The target was a surface-adhesin E family protein from Acinetobacter.

Target sequence: MKNIILAGFLLGVIPASSHASDWMHVFDSDTDKYYIDLDSIKTVNGYNKDLIQVWYKMEVYNDIIKDGMGVGDKALVLYNIDCRKETMGVSQAIRYKGVNPLGNSLNVKVPDMRAVIPDTIGAETLDRACTIYKIQNE

Starting nanobody (numbered sequentially, like the target): EVQLVESGGGLVQPGGSLRLSCAASDYRVFFDRMGWYRQAPGKGREFVAAILFEVWTFYADSVKGRFTISRDNSKNTVYLQMNSLRAEDTAVYYCAAGDGFPRKPTYWGQGTQVTVSS

Here is the predicted structure of the unmutated complex.
């Protein structure tokens, strides 16, 4: 198992052998739980080891904003992250209610890479992905 | 320091239109959510519209079909096109933004006055 620390932990908890993504809960905001797909973390192009791509899943657990996203709604977001420059962009975004996709999706081949702001959810998103990537590729 | 700067407010007759703009002071910072809230005199601040990941738009029921939110990511700027304005739309309109997937805004602008009066 390439990802023995993380994959071994999750396989020890989940009984079924599966080809499904290995989602790990990594942090919460005031409204959403954040999960990272451990199996999705890879370099974007193989030439820049600092530029990675990773799937996140966000699940609404607290609907305090009343903006149309309710408890149990979720989003899958494919981030491009530059771990050296500390920039982040969104390549894909897909929203679901249950198993059914809702609304439009985003698919951007070359997303704009922008600096994350310190002490924000974006900074946490980048830090968790870059830390896990480093562990997986020691 | 990130600042949100609103513009485009003013006085307009009922049935008229206005377009609000909000620009982040540093267009190179990451925001995955931008939106608009408003506060009428003597009332609490209420949600108007938001755009998430450039693709998912959300509107308060009171403005659906009349207001349109859009975003120009190259300038980190959000717009609110307000059509068919009514007296009850009179308020200070605040730009809001955040990063990550928080549905609660992290940053607020200083507001721009919209007055709908005959």

All structures and binding changes described here were predicted by computer rather than measured.

When Phe53 to Arg and Pro102 to Ile were introduced, predicted binding was impaired relative to the starting design, which remained the incumbent. In CDR2, Phe53 had rested against the target's Val77, Val90 and Ala93, whereas arginine hydrogen-bonded to the backbone of target Asp112. In CDR3, Ile102 firmed up a faint contact with target Ile121. Withdrawing a ring from a hydrophobic patch was the more plausible cost.

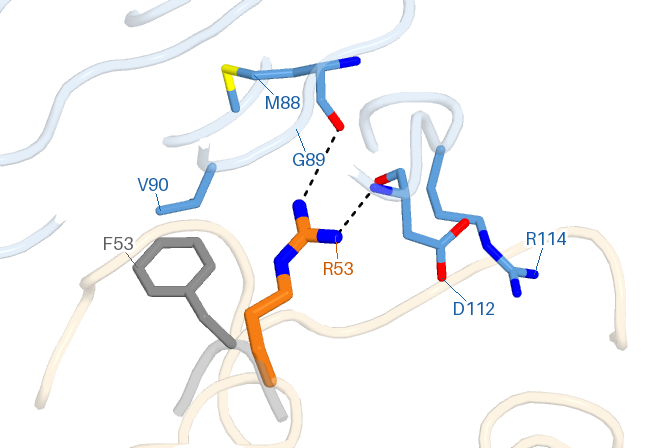
Phe53 to Arg near target Val90 and Asp112, with the old binder overlaid on the new pose (old side chain gray, new orange, target blue). In every panel, a dashed line is a polar contact in that particular model; the discussion ignores those that don't recur across predictions.

Phe30 to Thr with Pro102 to Met likely made the binder neither tighter nor looser, and the incumbent stayed. Threonine kept the CDR1 contact with target Arg114 but lost those with Met88, Val90 and the Ala115 backbone. Met102 only grazed the target. The ring at position 30 thus appeared dispensable.

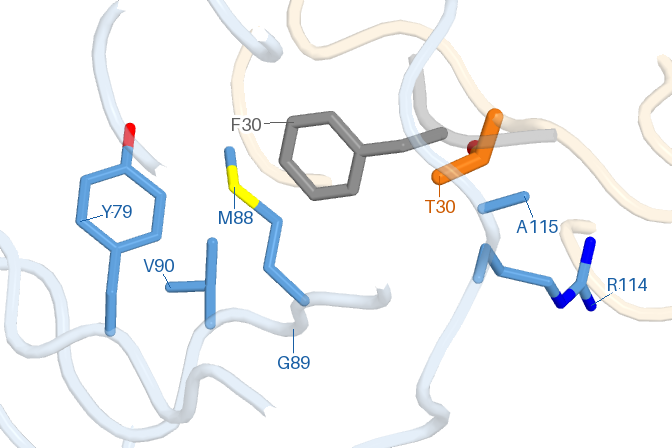
Phe30 to Thr beside target Met88, Val90 and Arg114.

The prediction for Tyr27 to Glu, Val29 to Leu, Phe30 to Asp and Trp56 to Gln was a large fall in binding. The mutant could not be placed reliably on the target and was discarded. The first three substitutions altered CDR1 near target Arg114 and Ile117. The fourth removed a broad CDR2 ring that had covered target Ala75, Ala93, Ile94 and Arg95, a surface glutamine would struggle to fill.

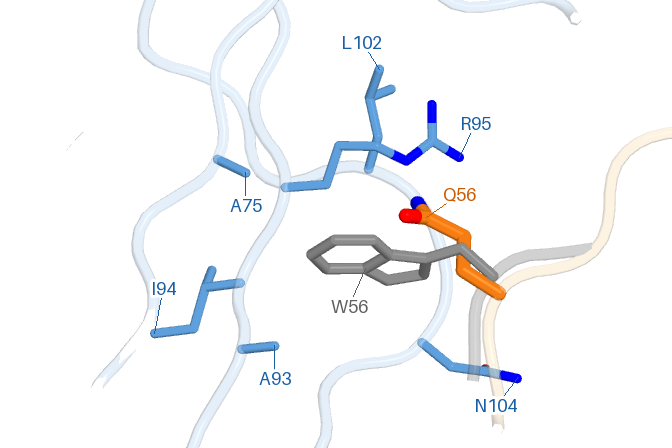
Trp56 to Gln, overlaid on the earlier pose, near target Ala93, Ile94 and Arg95.

According to the model, Val29 to Ser, Asp32 to Val, Arg33 to Lys and Phe53 to Tyr together probably lowered affinity, so none was kept. Ser29 still met target Ile117, and Tyr53 retained hydrophobic contacts while hydrogen-bonding to target Tyr79. However, Val32 made no lasting contact, and Lys33 lost arginine's salt bridge to target Asp67. The shorter lysine may have lacked the necessary reach.

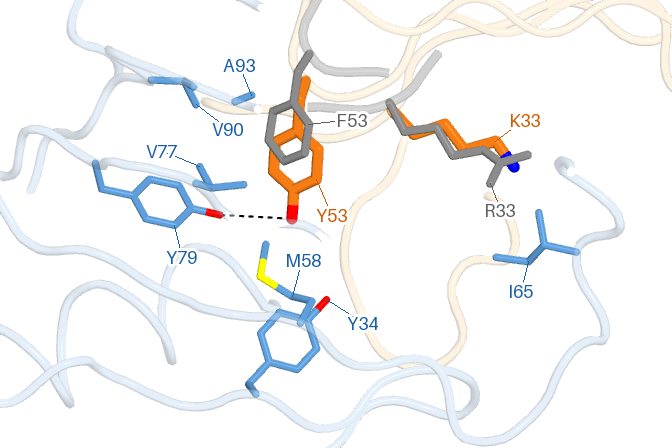
Phe53 to Tyr and Arg33 to Lys, with target Ile65, Val77, Tyr79 and Val90.

With Trp56 to Thr and Arg103 to Trp, the computed verdict was severe impairment. No dependable pose emerged, and the incumbent stood. Besides shrinking position 56, this mutant removed a CDR3 arginine that had paired with target Asp63 and Asp67 while lying along Val60, Ile65 and Met69. Tryptophan could supply nonpolar surface, but no charge for this acidic loop.

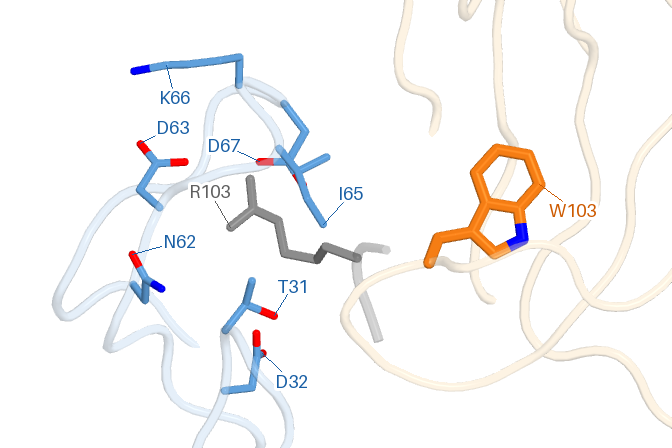
Arg103 to Trp beside target Asp63, Ile65 and Asp67.

Arg28 to Lys, Trp56 to Arg, Pro102 to Tyr and Arg103 to Val likely made a far looser binder, which lacked a trustworthy pose and was dropped. Arg28 had bound through its backbone and Pro102 had contributed little contact, so suspicion fell on the replacement of Trp56 and Arg103. Arginine at position 56 would also have faced the like charge of target Arg95.

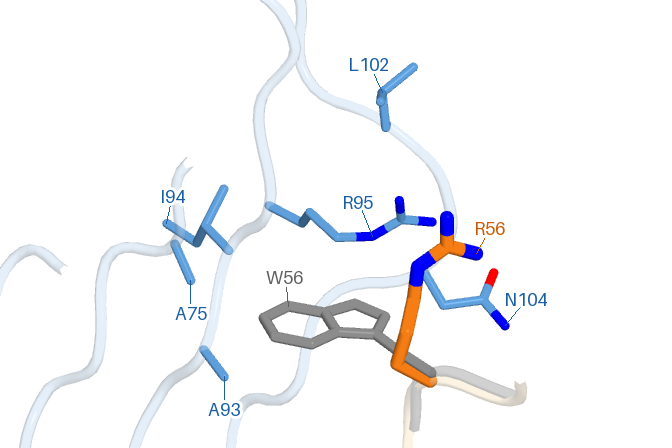
Trp56 to Arg, overlaid on the earlier pose, near target Ala93 and Arg95.

For Phe30 to Tyr with Pro102 to Ser, predicted binding was flat, leaving the incumbent in place. Tyrosine held target Val90 and Arg114 but gave up Met88 and the Ala115 backbone bond. Serine, like proline, merely brushed target Tyr34 and Ile121. Both positions again seemed tolerant.

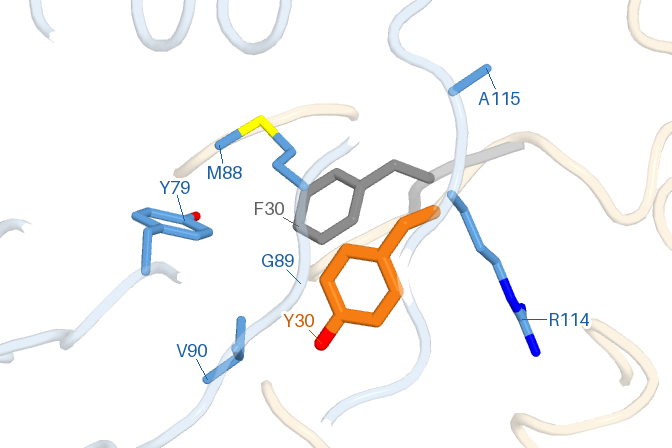
Phe30 to Tyr beside target Met88, Val90 and Arg114.

In the model, Asp32 to Lys with Lys104 to Arg probably reduced affinity, and the pair was set aside. Lys32 in CDR1 remained marginal, near target Tyr79. Arg104 in CDR3 preserved the salt bridge to target Asp30 but lost contact with Ile65. These modest changes did not clearly explain the decline.

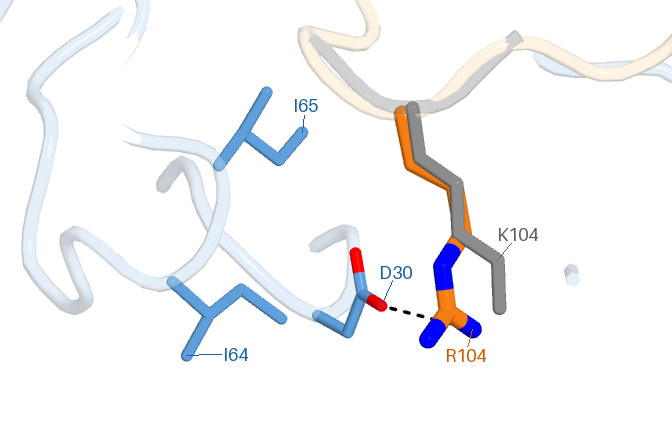
Lys104 to Arg near target Asp30, Ile64 and Ile65.

Introducing Phe30 to Trp and Asp99 to Gly impaired predicted binding, so neither was retained. Tryptophan reached target Tyr79 and Gly122, but glycine erased the CDR3 aspartate's hydrogen bond to target Thr120. The binder's Phe53 also slipped off target Val90 and Ala93. Either crowding by the larger ring or the missing polar anchor could have been responsible.

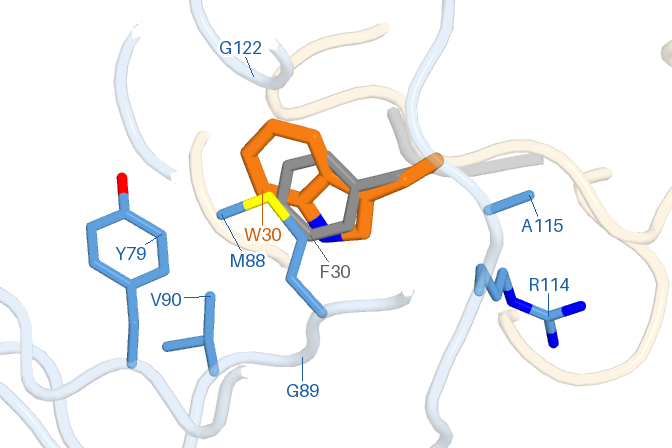
Phe30 to Trp among target Tyr79, Met88, Arg114 and Gly122.

Phe31 to Tyr with Tyr107 to Arg likely left affinity about where it was, and the incumbent was unchanged. Both original rings, from CDR1 and CDR3, had leaned on target Ile117. Tyr31 continued to do so while Arg107 drew back, suggesting that this isoleucine did not need both aromatic partners.

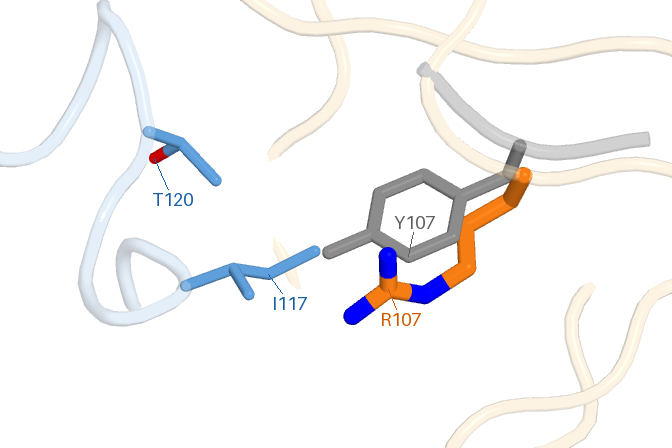
Tyr107 to Arg near target Ile117 and Thr120.

The call for Lys104 to Thr with Thr106 to Asp was a large rise in predicted binding, and this mutant became the incumbent. Thr104 surrendered the salt bridge to target Asp30, while the previously idle position 106 settled against target Thr120. The binder's Asp99 gained backbone hydrogen-bond partners in target Ile117 and Gly122, although CDR1 lost some contacts. CDR3 may have seated better at the start of the target's helix, but neither substitution could be credited alone.

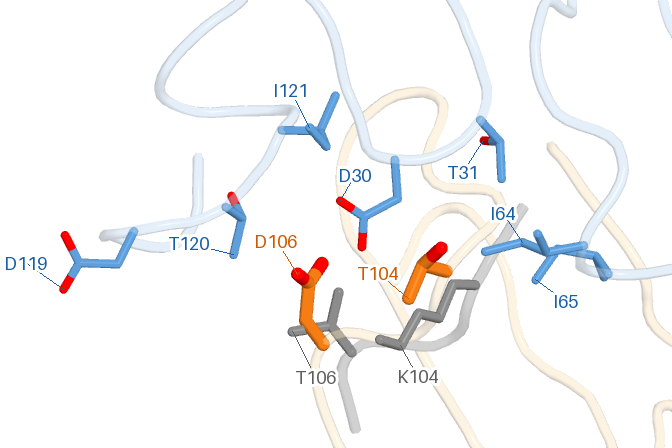
Lys104 to Thr and Thr106 to Asp, with target Asp30, Ile65 and Thr120.

By the model's estimate, Gly100 to Phe with Phe101 to Val sharply lowered affinity, and the mutant was rejected. The new ring at position 100 met target Tyr79. Val101 touched target Val77 but lost phenylalanine's contacts with Met58, Ala75 and Tyr34. The binder's Asp99 also lost its new hydrogen bonds, as though added bulk had displaced CDR3.

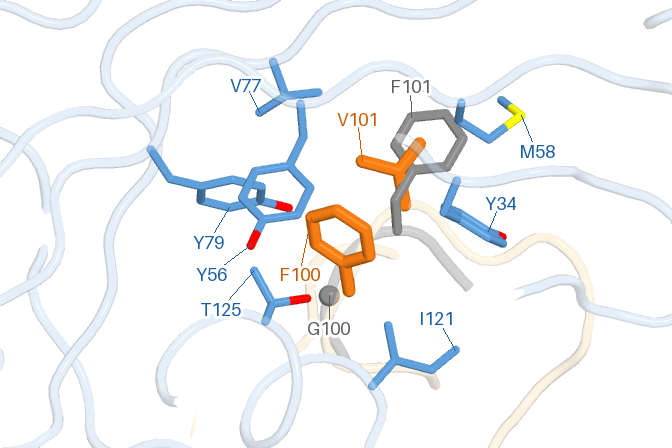
Gly100 to Phe and Phe101 to Val near target Tyr34, Met58, Val77 and Tyr79.

When Phe58 to Thr and Asp106 to His were introduced, predicted binding was greatly impaired, and the incumbent held. Phe58 in CDR2 had spanned target Asp67, Met69 and Arg95, whereas threonine offered only a hydrogen bond to the Asp67 backbone. His106 still touched target Thr120, but the binder's Asp99 let go of Ile117. Both the lost ring and the lost charge may have mattered.

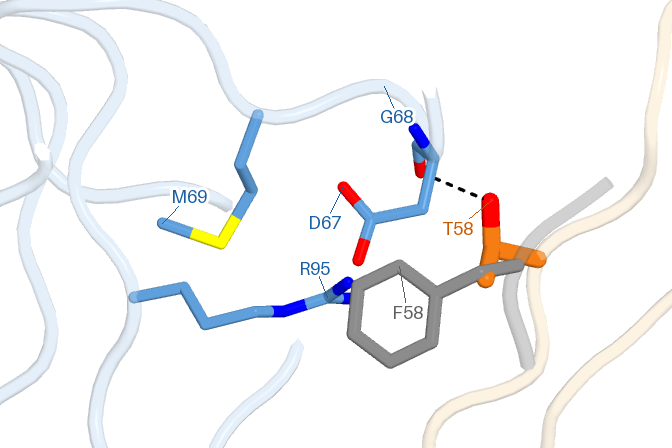
Phe58 to Thr beside target Asp67, Met69 and Arg95.

Phe30 to Leu, Arg33 to Leu, Phe58 to Tyr and Gly100 to Phe likely produced a much looser binder, which was not pursued. Leu30 stayed with target Arg114 and Tyr58 hydrogen-bonded to target Arg95, but Leu33 forfeited the salt bridge to target Asp67. Phe100 lodged against target Met88, Arg114 and Val116, and the whole pose shifted. Its new contacts perhaps came at the expense of the overall fit.

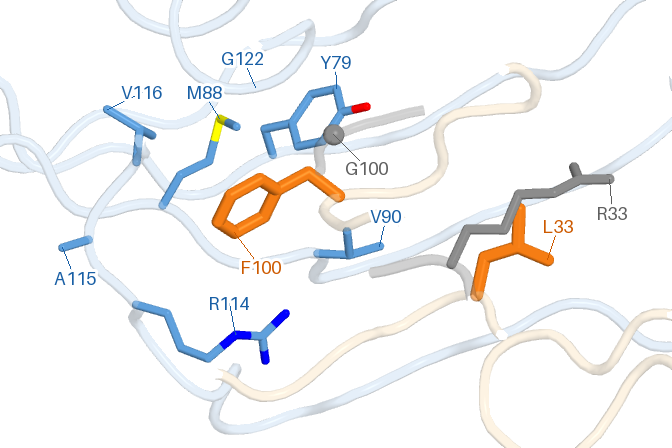
Gly100 to Phe and Arg33 to Leu, with target Tyr79, Met88, Arg114 and Val116.

For Arg28 to Asn, Leu52 to Glu, Asp99 to Ser and Pro102 to Gly, predicted binding was up, and all four passed into a new incumbent. Asn28 lay lightly against the target. Glu52 gave an unused CDR2 position a salt bridge to target Arg95, possibly offsetting the nearby positive charge of binder Arg33. Ser99 made fewer contacts than aspartate but still bonded to the target's Gly122 backbone. Gly102 exchanged contact with target Ile121 for a backbone hydrogen bond to Tyr34, which the rigid proline may have hindered.

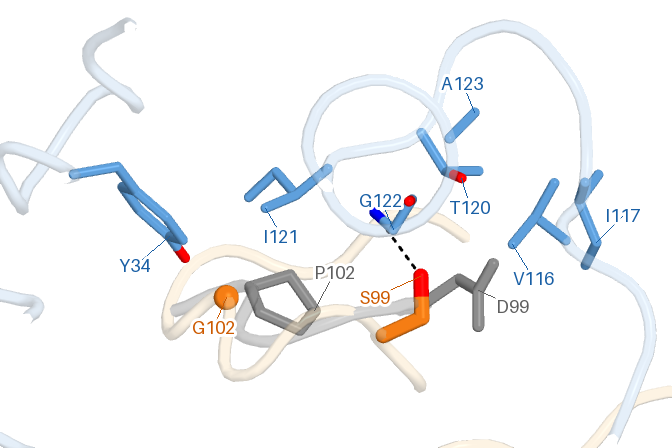
Asp99 to Ser and Pro102 to Gly near target Tyr34, Thr120 and Gly122.

The model indicated that Phe58 to Val with Arg103 to Lys probably lowered affinity, so the incumbent remained. Valine touched target Asp67 but abandoned Met69 and Leu102. Lys103 kept no salt bridge to target Asp32 or Asp67, bonding only to Thr31 through its own backbone. Positive charge alone seemed a poor substitute for arginine's long, forked side chain.

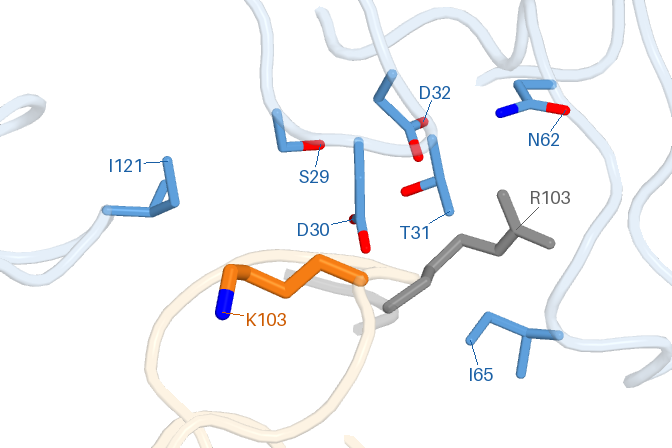
Arg103 to Lys near target Thr31, Asp32 and Ile65.

With Gly100 to Asp and Phe101 to Val, the computed verdict was impairment, and both were discarded. Asp100 engaged target Tyr34. Val101 met target Met58 and Val77 but lost the ring's contacts with Val90 and Ala93. The cost could have lain in giving up glycine's flexibility or in the short, branched valine.

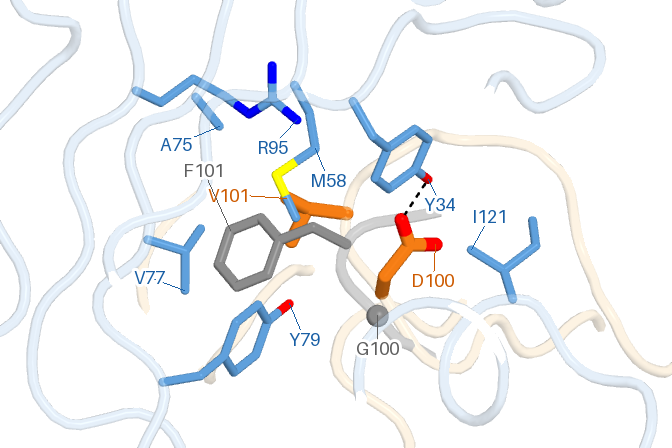
Gly100 to Asp and Phe101 to Val among target Tyr34, Met58 and Val77.

Phe58 to Tyr with Phe101 to Leu likely made the binder tighter, and this mutant became the incumbent. Tyr58 kept a ring against target Met69, added contact with Asp67 and hydrogen-bonded to Arg95. Leu101 only skimmed the strands that phenylalanine had pressed against, while binder Phe30 gained contacts with target Tyr79 and Met88. The new hydrogen bond may have helped, although it had not rescued the earlier Tyr58 mutant, and leucine's own contacts did not explain the gain.

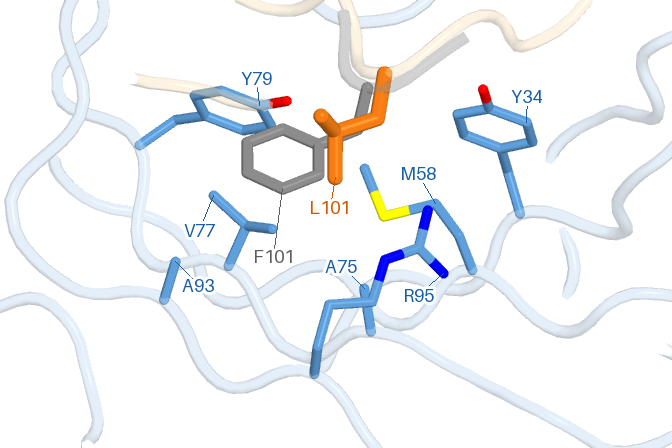
Phe101 to Leu near target Tyr34, Ala75, Val77 and Tyr79.

This was the best design overall, with a confidently modelled interface and far better predicted binding than the start. It carried Asn28, Glu52, Tyr58, Ser99, Leu101, Gly102, Thr104 and Asp106.

Final sequence: EVQLVESGGGLVQPGGSLRLSCAASDYNVFFDRMGWYRQAPGKGREFVAAIEFEVWTYYADSVKGRFTISRDNSKNTVYLQMNSLRAEDTAVYYCAAGSGLGRTPDYWGQGTQVTVSS

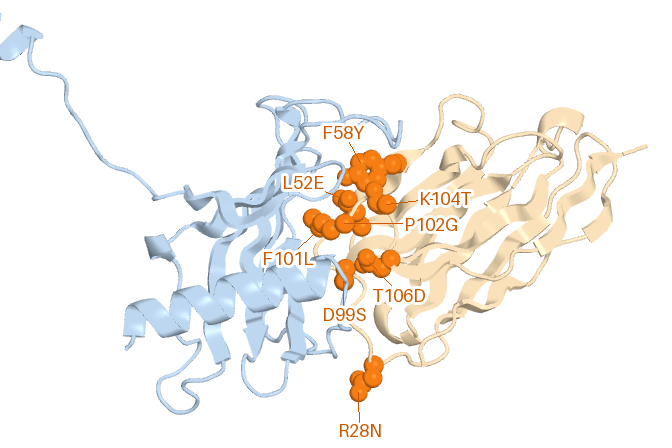
The final complex, with the target pale blue, the binder pale orange and the changed side chains as orange spheres.

Since substitutions always came in groups, the preferences of single positions remained inferences. The predictions favored aromatic residues at binder positions 53, 56 and 58, covering the target's strands around Val77, Val90 and Ala93 and the loop at Met69. They favored arginine at binder positions 33 and 103 for the acidic surface around target Asp67, and Glu52 and Tyr58 as polar partners for target Arg95. In CDR3, they favored a small hydrogen-bonding residue at 99, glycine at 100 and 102, leucine at 101, and Thr104 with Asp106. CDR1 lay along target Arg114 to Ile117 and tolerated some variation at positions 30 and 31. The changes to avoid, by these predictions, were replacing Trp56 or either arginine, putting a charge at 53, shrinking 58, and combining a side chain at 100 with valine at 101.